A nanobody against a leucine-rich repeat protein from Fontibacillus solani

Target sequence: MISVHIPEGVTTIGEAAFHFCENLEYVNIPKSMMHIGRNAFDKCNRLQTITIPSDTISIGEAAFCNKGLQSIEVDENNPYYSSEDGILFNKDKTTLLAYPSQRKRPFYLVPSSVTEIADCDRMADIGQIFIPASVTKIGDDAFLGGIVMSIQTTLRIQARMGTCLIKIKPI

Starting nanobody sequence: DVQLQASGGGSVQAGGSLRLSCVASQNVYSFHYMGWYRQVPGSQRERVALILPDGIIYAGSVEGRFTISRDNAKNSIYLQMNNLKPEDSAVYYCRALYERPYWGQGTQVTVSS

A model of the two together, with the target as the first chain:
């Protein structure tokens, strides 16, 4: 399966509906979409982009846990979710819900508004992450990929002109 | 099916006030959200105000002048429109999001200078 067109009028993508659709490269999420289930696009490792429409009110845990995503965009009129630079947040940006694993940047500075980083974020491909002190909760699987990521710390990188500096503050 | 009945439109001079009402066929807290939208001829509907279980969102052009509220006992939401301007002239629609979106019939608001 390379692309899927979901008809207008469909309101729900069920739990794991496209789980292991490893060849899926594109899906058109209709304006009518209200619910995207748990693990809906898990292991869709060729899916590069997805756009969340304004009526989507629930996105299940691990819905975008895959290795292909470069960007997640949210309609600016969505009252429950937002995106910034292709990264999925709740509306007020207190929770980082999904970081696309193929977003190719040397580092990422988690916004200071964020207090929680959700599970199932495959951030292992981002190089270095700066987690501000405002973050008090990191999901168990947020940094899967062989690195222990129970981190409640500030991480900082001085890349390319000197030393990579990582600050880890224990709880 | 959900039924929505909007009312309260009319004509006023600039600086005047109007109050729109939208009566729903079921409890207004049963919806994921409700809101008011407006449309001028030749344009897309634009969101004016949205009421959620835990918050309210206004369009920037109406903030401070318009107030959305709800009355659960009457299954209604309201839009209090103060200090009206000619650019507020439009057909106003209420909307509710339940298992799918529902729209009320439009009610015309006309603001003369």
């Amino acid at each position: 399966m390379i692309s899927v067109h979901i008809p207008e009028g469909v309101t729900t993508i069920g739990e794991a509906a496209f789980h292991f659709c490893e060849n899926l490269e594109y899906v058109n999420i209709p304006k009518s979409m209200m619910h995207i289930g748990r693990n809906a696009f898990d292991k869709c490792n060729r899916l590069q982009t997805i756009t969340i429409p304004s009526d989507t009110i629930s996105i299940g845990e691990a819905a975008f846990c895959n290795k292909g995503l470069q960007s997640i965009e949210v309609d600016e009129n969505n009252p429950y979710y937002s995106s910034e630079d292709g990264i999925l947040f709740n509306k007020d940006k207190t929770t980082l819900l999904a970081y696309p694993s193929q977003r190719k940047r040397p580092f990422y500075l988690v916004p200071s508004s964020v207090t929680e980083i959700a599970d199932c974020d495959r951030m292992a491909d981002i190089g270095q992450i700066f987690i501000p002190a405002s973050v008090t909760k990191i999901g168990d699987d947020a940094f899967l990929g062989g690195i222990v990521m129970s981190i409640q710390t500030t991480l900082r990188i001085q890349a390319r002109m000197g030393t990579c500096l990582i600050k880890i503050k224990p709880i | 099916d959900v039924q929505l009945q909007a009312s309260g439109g009319g004509s006023v001079q600039a600086g005047g006030s109007l109050r729109l009402s939208c009566v729903a066929s079921q409890n207004v807290y049963s919806f994921h959200y409700m809101g008011w939208y407006r449309q001028v001829p030749g344009s897309q509907r634009e969101r004016v105000a949205l009421i959620l279980p835990d918050g309210i969102i206004y369009a920037g052009s109406v903030e401070g002048r318009f107030t959305i509220s709800r009355d659960n006992a009457k299954n209604s939401i309201y839009l209090q429109m103060n200090n009206l301007k000619p650019e507020d002239s439009a057909v106003y629609y209420c909307r509710a999001l339940y298992e799918r979106p529902y729209w009320g019939q439009g009610t015309q608001v006309t603001v003369s200078s």

The site lies in the target's loops, and residues are numbered sequentially along each chain, not by an antibody scheme. All structures and binding outcomes here are computed, not measured.

Target P79 and Y80 offer nonpolar rings. Binder Y33 (CDR1) and L52 (CDR2) rest against both, and binder L50 and I57 against the proline. Target D55 forms a salt bridge with binder R95 and a hydrogen bond with Y33, while binder L97 (CDR3) lies against it and target M34. Binder H32 touches target I57 and makes a backbone hydrogen bond with Y80, and framework R47 bonds to the backbone of target N77. Both chains have an M34 and an I57; substitutions always refer to the binder.

In trial 1, L97->I + E99->P, predicted affinity is far lower than that of the starting design. L97 lies against target M34 and D55, while E99 only grazes target T11 and M34. The variant cannot be placed reliably, so its contacts are unknown. Isoleucine branches closer to the backbone and proline restricts it, so either could distort CDR3.

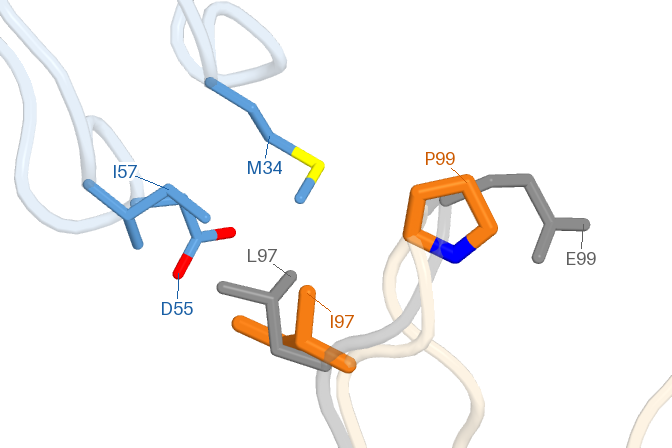
L97->I + E99->P overlaid on the earlier pose near target M34, D55 and I57, with old side chains gray, new ones orange and target residues blue. Only one of the repeated predictions is pictured each time, with dashes for its possible hydrogen bonds; a bond that most other predictions lack is treated as absent in the text.

Trial 2 makes Y33->F + L97->T, and the predicted effect is much weaker binding, with no dependable pose. Phenylalanine lacks the hydroxyl that bonds to target D55, and threonine offers target M34 less nonpolar surface. This trial cannot separate the two.

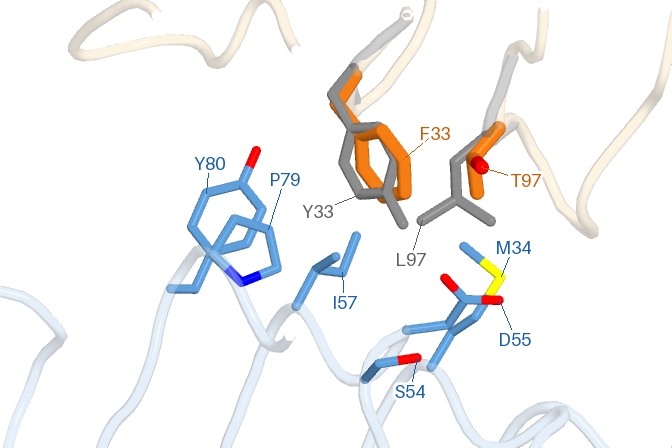
Y33->F + L97->T overlaid on the earlier pose near target M34, D55, P79 and Y80.

With P53->G + L97->I in trial 3, the binder is expected to grip far more loosely, and its position is again uncertain. Binder P53 only brushes target Y80, though glycine could loosen CDR2. The recurring change at L97 suggests that leucine's shape matters.

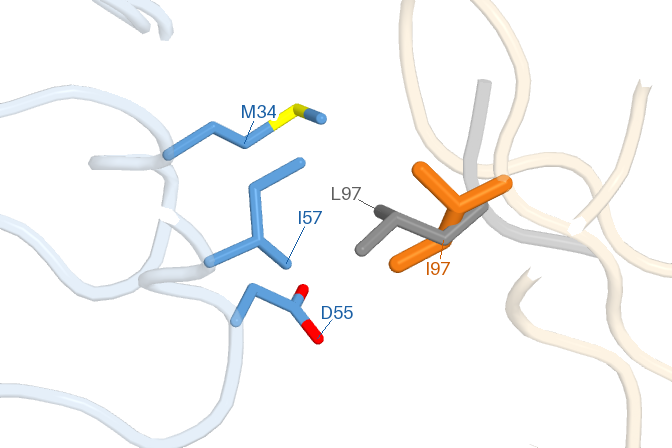
L97->I overlaid on the earlier pose near target M34, D55 and I57.

The computed outcome of trial 4, Y33->R + R100->L, is a large loss of binding, with no settled complex. Binder R100 hardly reaches target M34, so suspicion falls on Y33. Arginine could in principle pair with target D55, but it gives up the aromatic ring lying against P79 and Y80.

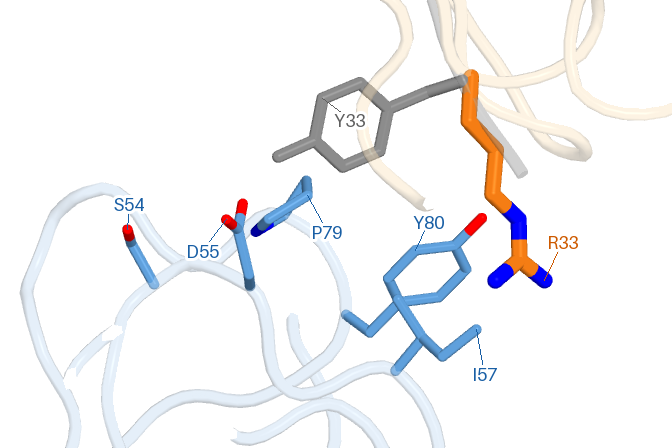
Y33->R overlaid on the earlier pose near target D55, I57, P79 and Y80.

For trial 5, Y33->K + G55->S + E99->D, predicted affinity is far lower, and no reliable pose emerges. Binder G55 and E99 have little or no target contact to lose. A positive charge again seems a poor replacement for the ring at 33.

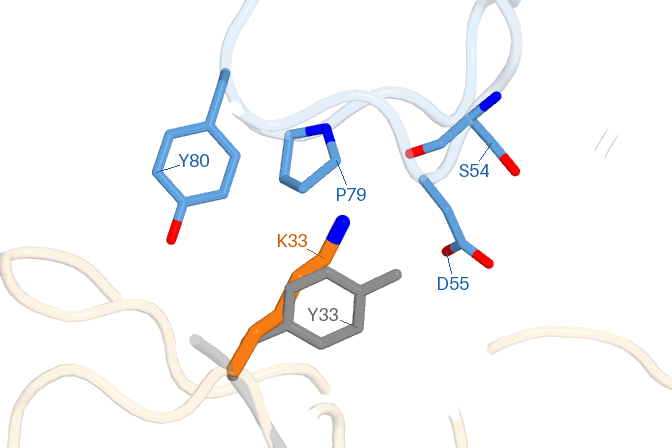
Y33->K overlaid on the earlier pose near target S54, D55, P79 and Y80.

Trial 6 makes P53->F + E99->Q, and modelled binding is comparable to that of the starting design, which remains the best design so far. F53 finds no lasting contact, and binder L52 loses touch with target Y80. Q99 skims target T11 and M34 as glutamate does, so the charge there seems dispensable.

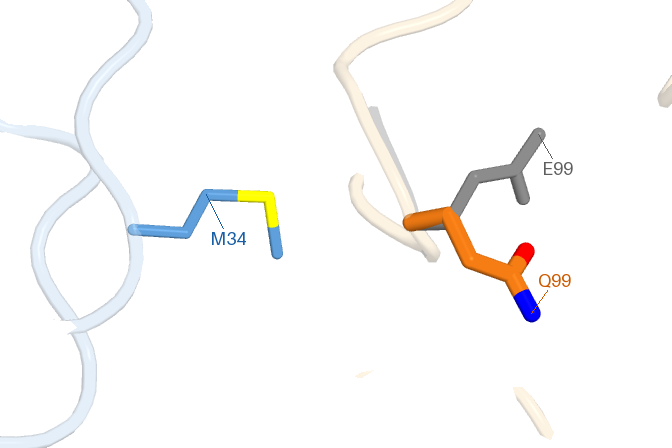
E99->Q beside target M34.

With P53->N in trial 7, the binder is expected to grip more tightly, and this becomes the best design so far. The contacts do not explain it: asparagine gives up proline's faint touch on target Y80, and binder I57 draws back from target P79. A polar side chain may simply suit this edge of the interface.

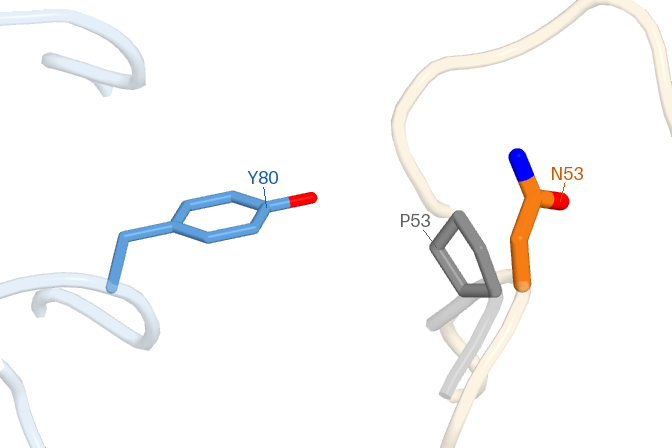
P53->N beside target Y80.

The predicted outcome of trial 8, L52->V + I57->W + R100->S, is a large loss of binding against the new best design so far, with no trustworthy pose. Valine may be too short to span target P79 and Y80 as L52 does, and tryptophan may crowd the proline. Binder R100 has only a marginal contact to lose.

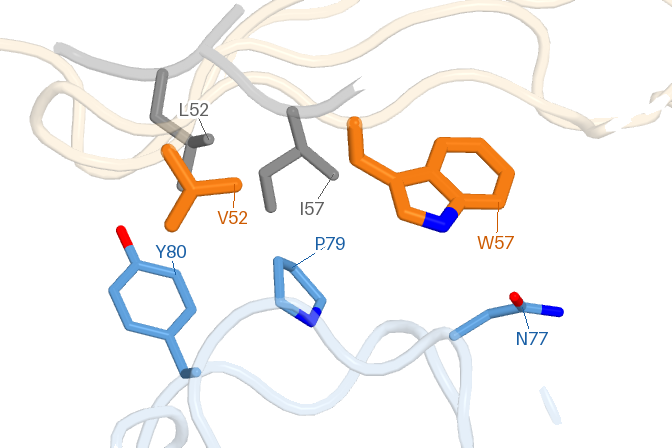
L52->V + I57->W near target N77, P79 and Y80.

For trial 9, Y33->V + Y98->I + E99->Y, computed affinity is far lower and the binding position is unresolved. Binder Y98 and E99 only skirt the target. Valine is nonpolar but small, so position 33 may need a ring's breadth to cover target P79 and Y80.

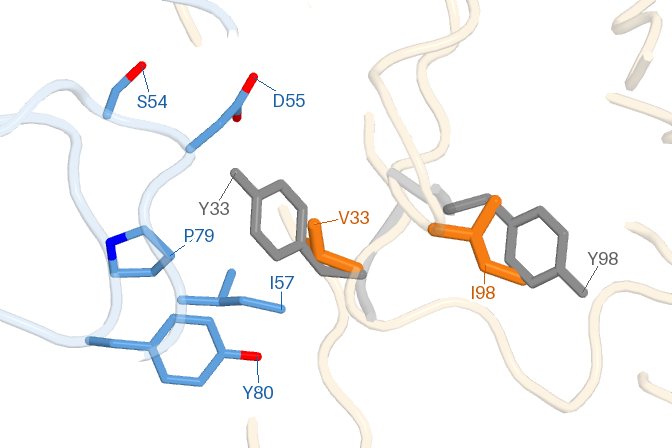
Y33->V overlaid on the earlier pose near target D55, I57, P79 and Y80.

Trial 10 makes N53->P + I57->L, and the predicted effect is weaker binding. Binder L57 sits more fully against target P79, and proline grazes Y80 again, but binder Y33 loses its contact with Y80. Undoing trial 7 may account for some of the loss.

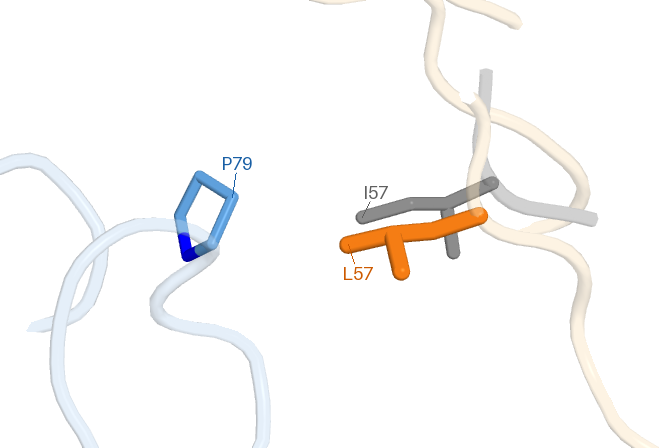
I57->L beside target P79.

With I57->L + Y98->K in trial 11, the binder is expected to grip more loosely. L57 again meets target P79, and K98 grazes target M34 as tyrosine does. These contacts show no cause, but two losses sharing L57 cast doubt on leucine there.

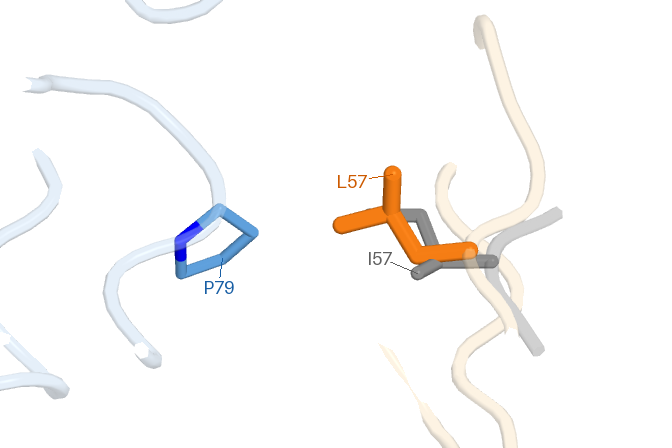
I57->L beside target P79.

The computed outcome of trial 12, Y33->F + L50->V + I57->V, is a gain in binding, and all three are carried forward. F33 gives up the hydrogen bond to target D55, keeps P79 and Y80, and adds target I57. V50 retains target P79, while V57 lies against P79 and K91. Elsewhere, binder H32 reaches target M34, R45 gains a backbone hydrogen bond with N77, and R47 bonds to the backbone of E76.

Three slightly smaller side chains may let the surfaces settle closer, though none can be credited alone. The hydroxyl at 33 is dispensable here, which points to L97->T as the likelier problem in trial 2.

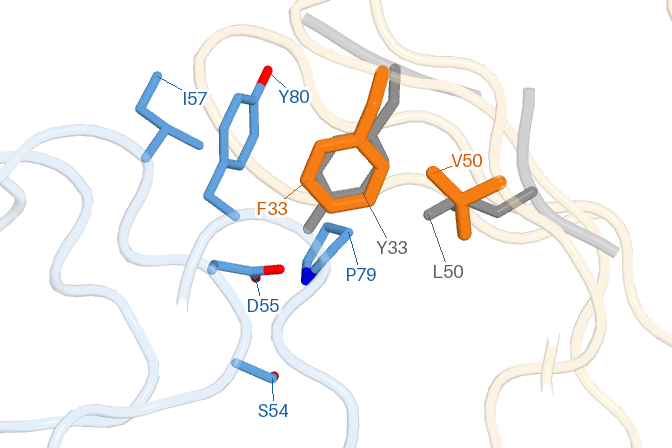
Y33->F + L50->V near target D55, I57, P79 and Y80.

For trial 13, V57->R + L97->V, predicted affinity is far lower than that of the best design so far, and the variant cannot be placed with confidence. Arginine would put a positive charge near target K91, and valine shortens the reach toward target M34 and D55. Either could be costly.

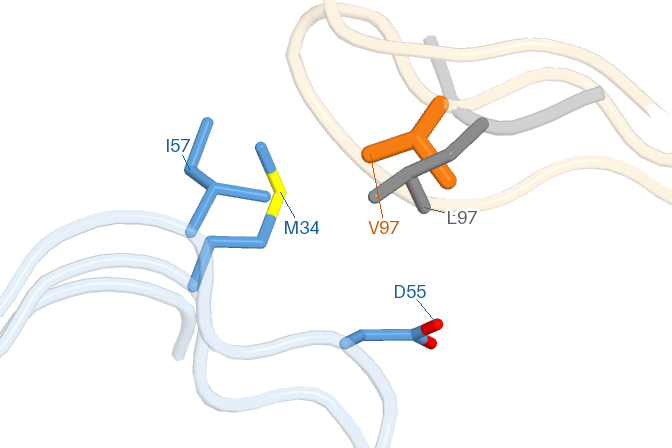
L97->V near target M34, D55 and I57.

Trial 14 makes R95->M + L97->K, and modelled binding is greatly reduced, with no credible pose. Methionine cannot form the salt bridge with target D55. Lysine supplies a charge nearby, but apparently does not compensate, and it removes the leucine beside target M34.

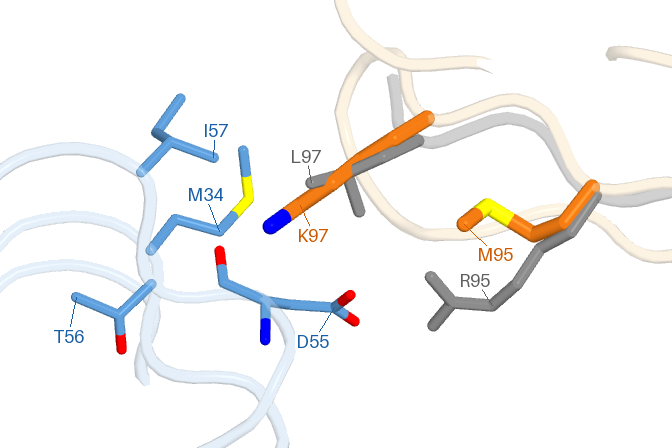
R95->M + L97->K overlaid on the earlier pose near target M34, D55, T56 and I57.

With L52->K + R95->G + E99->L in trial 15, the binder is expected to grip far more loosely, and its pose is undetermined. The salt bridge to target D55 loses its arginine, and a charge replaces the leucine against P79 and Y80. Both seem likelier causes than the peripheral change at 99.

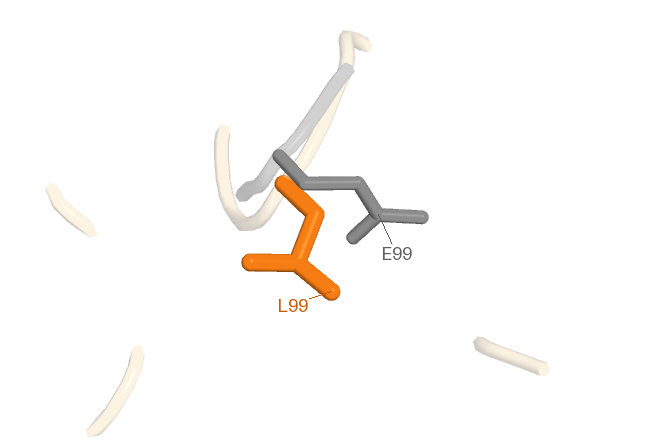
E99->L overlaid on the earlier pose, with no target residue close enough to draw.

The predicted outcome of trial 16, M34->I + Y98->K, is a gain in binding, giving a new best design so far. Binder residue 34 makes no consistent target contact before or after, and K98 still only brushes target M34. The contacts offer no explanation, though isoleucine might alter how CDR1 is supported. K98 is evidently tolerated here, adding to the doubt about L57 in trial 11.

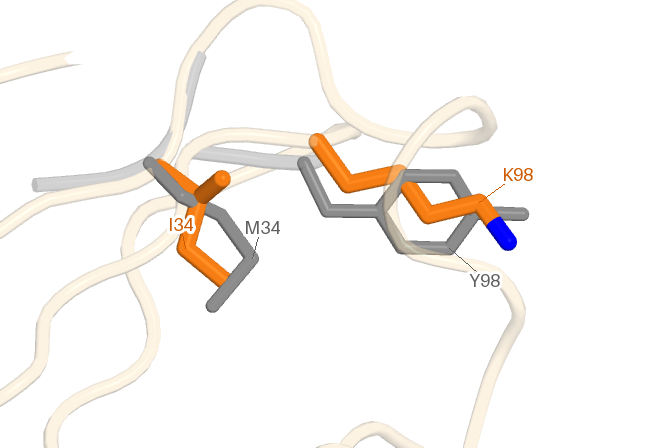
M34->I + Y98->K, with no target residue close enough to draw.

For trial 17, Y29->N + N53->K, computed affinity is higher, and both substitutions are kept. Binder residue 29 has no lasting target contact in either form, K53 lightly touches target Y80, and binder V50 loses its contact with P79. These shifts do not account for the gain, although position 53 again holds a polar residue.

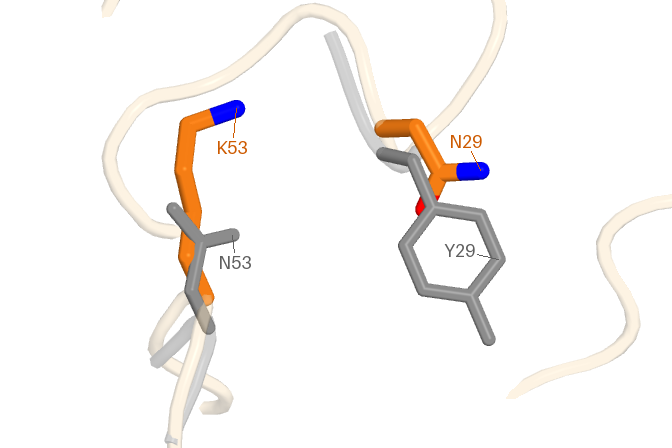
Y29->N + N53->K, with no target residue close enough to draw.

Trial 18 makes K53->F, and the predicted effect is weaker binding, so lysine stays. Phenylalanine loses the light touch on target Y80, although binder V50 regains P79. Together with trial 7, this single substitution suggests that position 53 prefers a side chain comfortable in water.

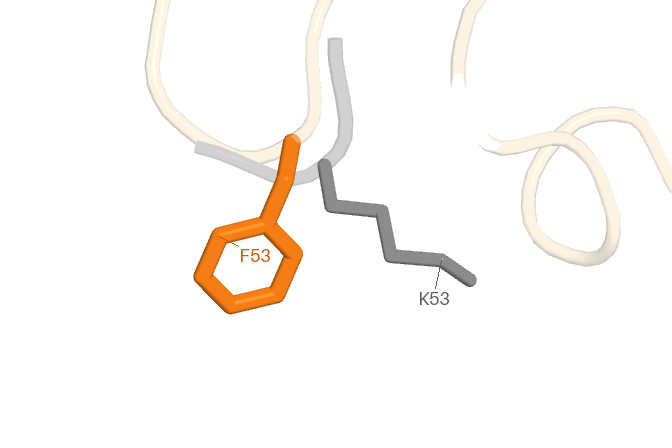
K53->F, with no target residue close enough to draw.

The best design overall comes from trial 17 and carries Y29->N + Y33->F + M34->I + L50->V + P53->K + I57->V + Y98->K. It is predicted to bind far better than the starting design, with a confidently modelled interface.

Final nanobody sequence: DVQLQASGGGSVQAGGSLRLSCVASQNVNSFHFIGWYRQVPGSQRERVAVILKDGIVYAGSVEGRFTISRDNAKNSIYLQMNNLKPEDSAVYYCRALKERPYWGQGTQVTVSS

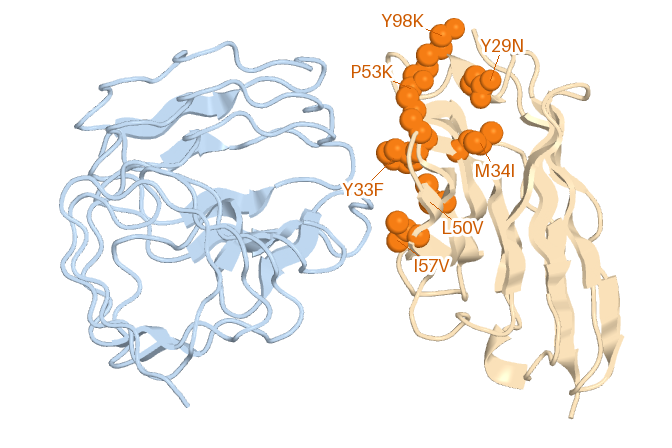
The final complex, with the target pale blue, the binder pale orange and side chains that differ from the start as orange spheres.

Against this target, the predictions favor an aromatic ring at binder position 33 and leucine at 52 to cover target P79 and Y80. They favor arginine at 95 to pair with target D55, and leucine at 97 against target M34 and D55. Binder H32 adds contacts with target M34, I57 and Y80, while framework R45 and R47 hydrogen bond to the target's E76 and N77 stretch, although R47 sits near the like charge of target K91. Around this core, the predictions favor a polar residue at 53 and, in combination with F33, valines at 50 and 57.

They disfavor charged or small residues at 33, leucine, tryptophan or arginine at 57, and any of the tested replacements for L52, R95 or L97. Each of those substitutions comes with others, so these warnings are inferences from combined changes.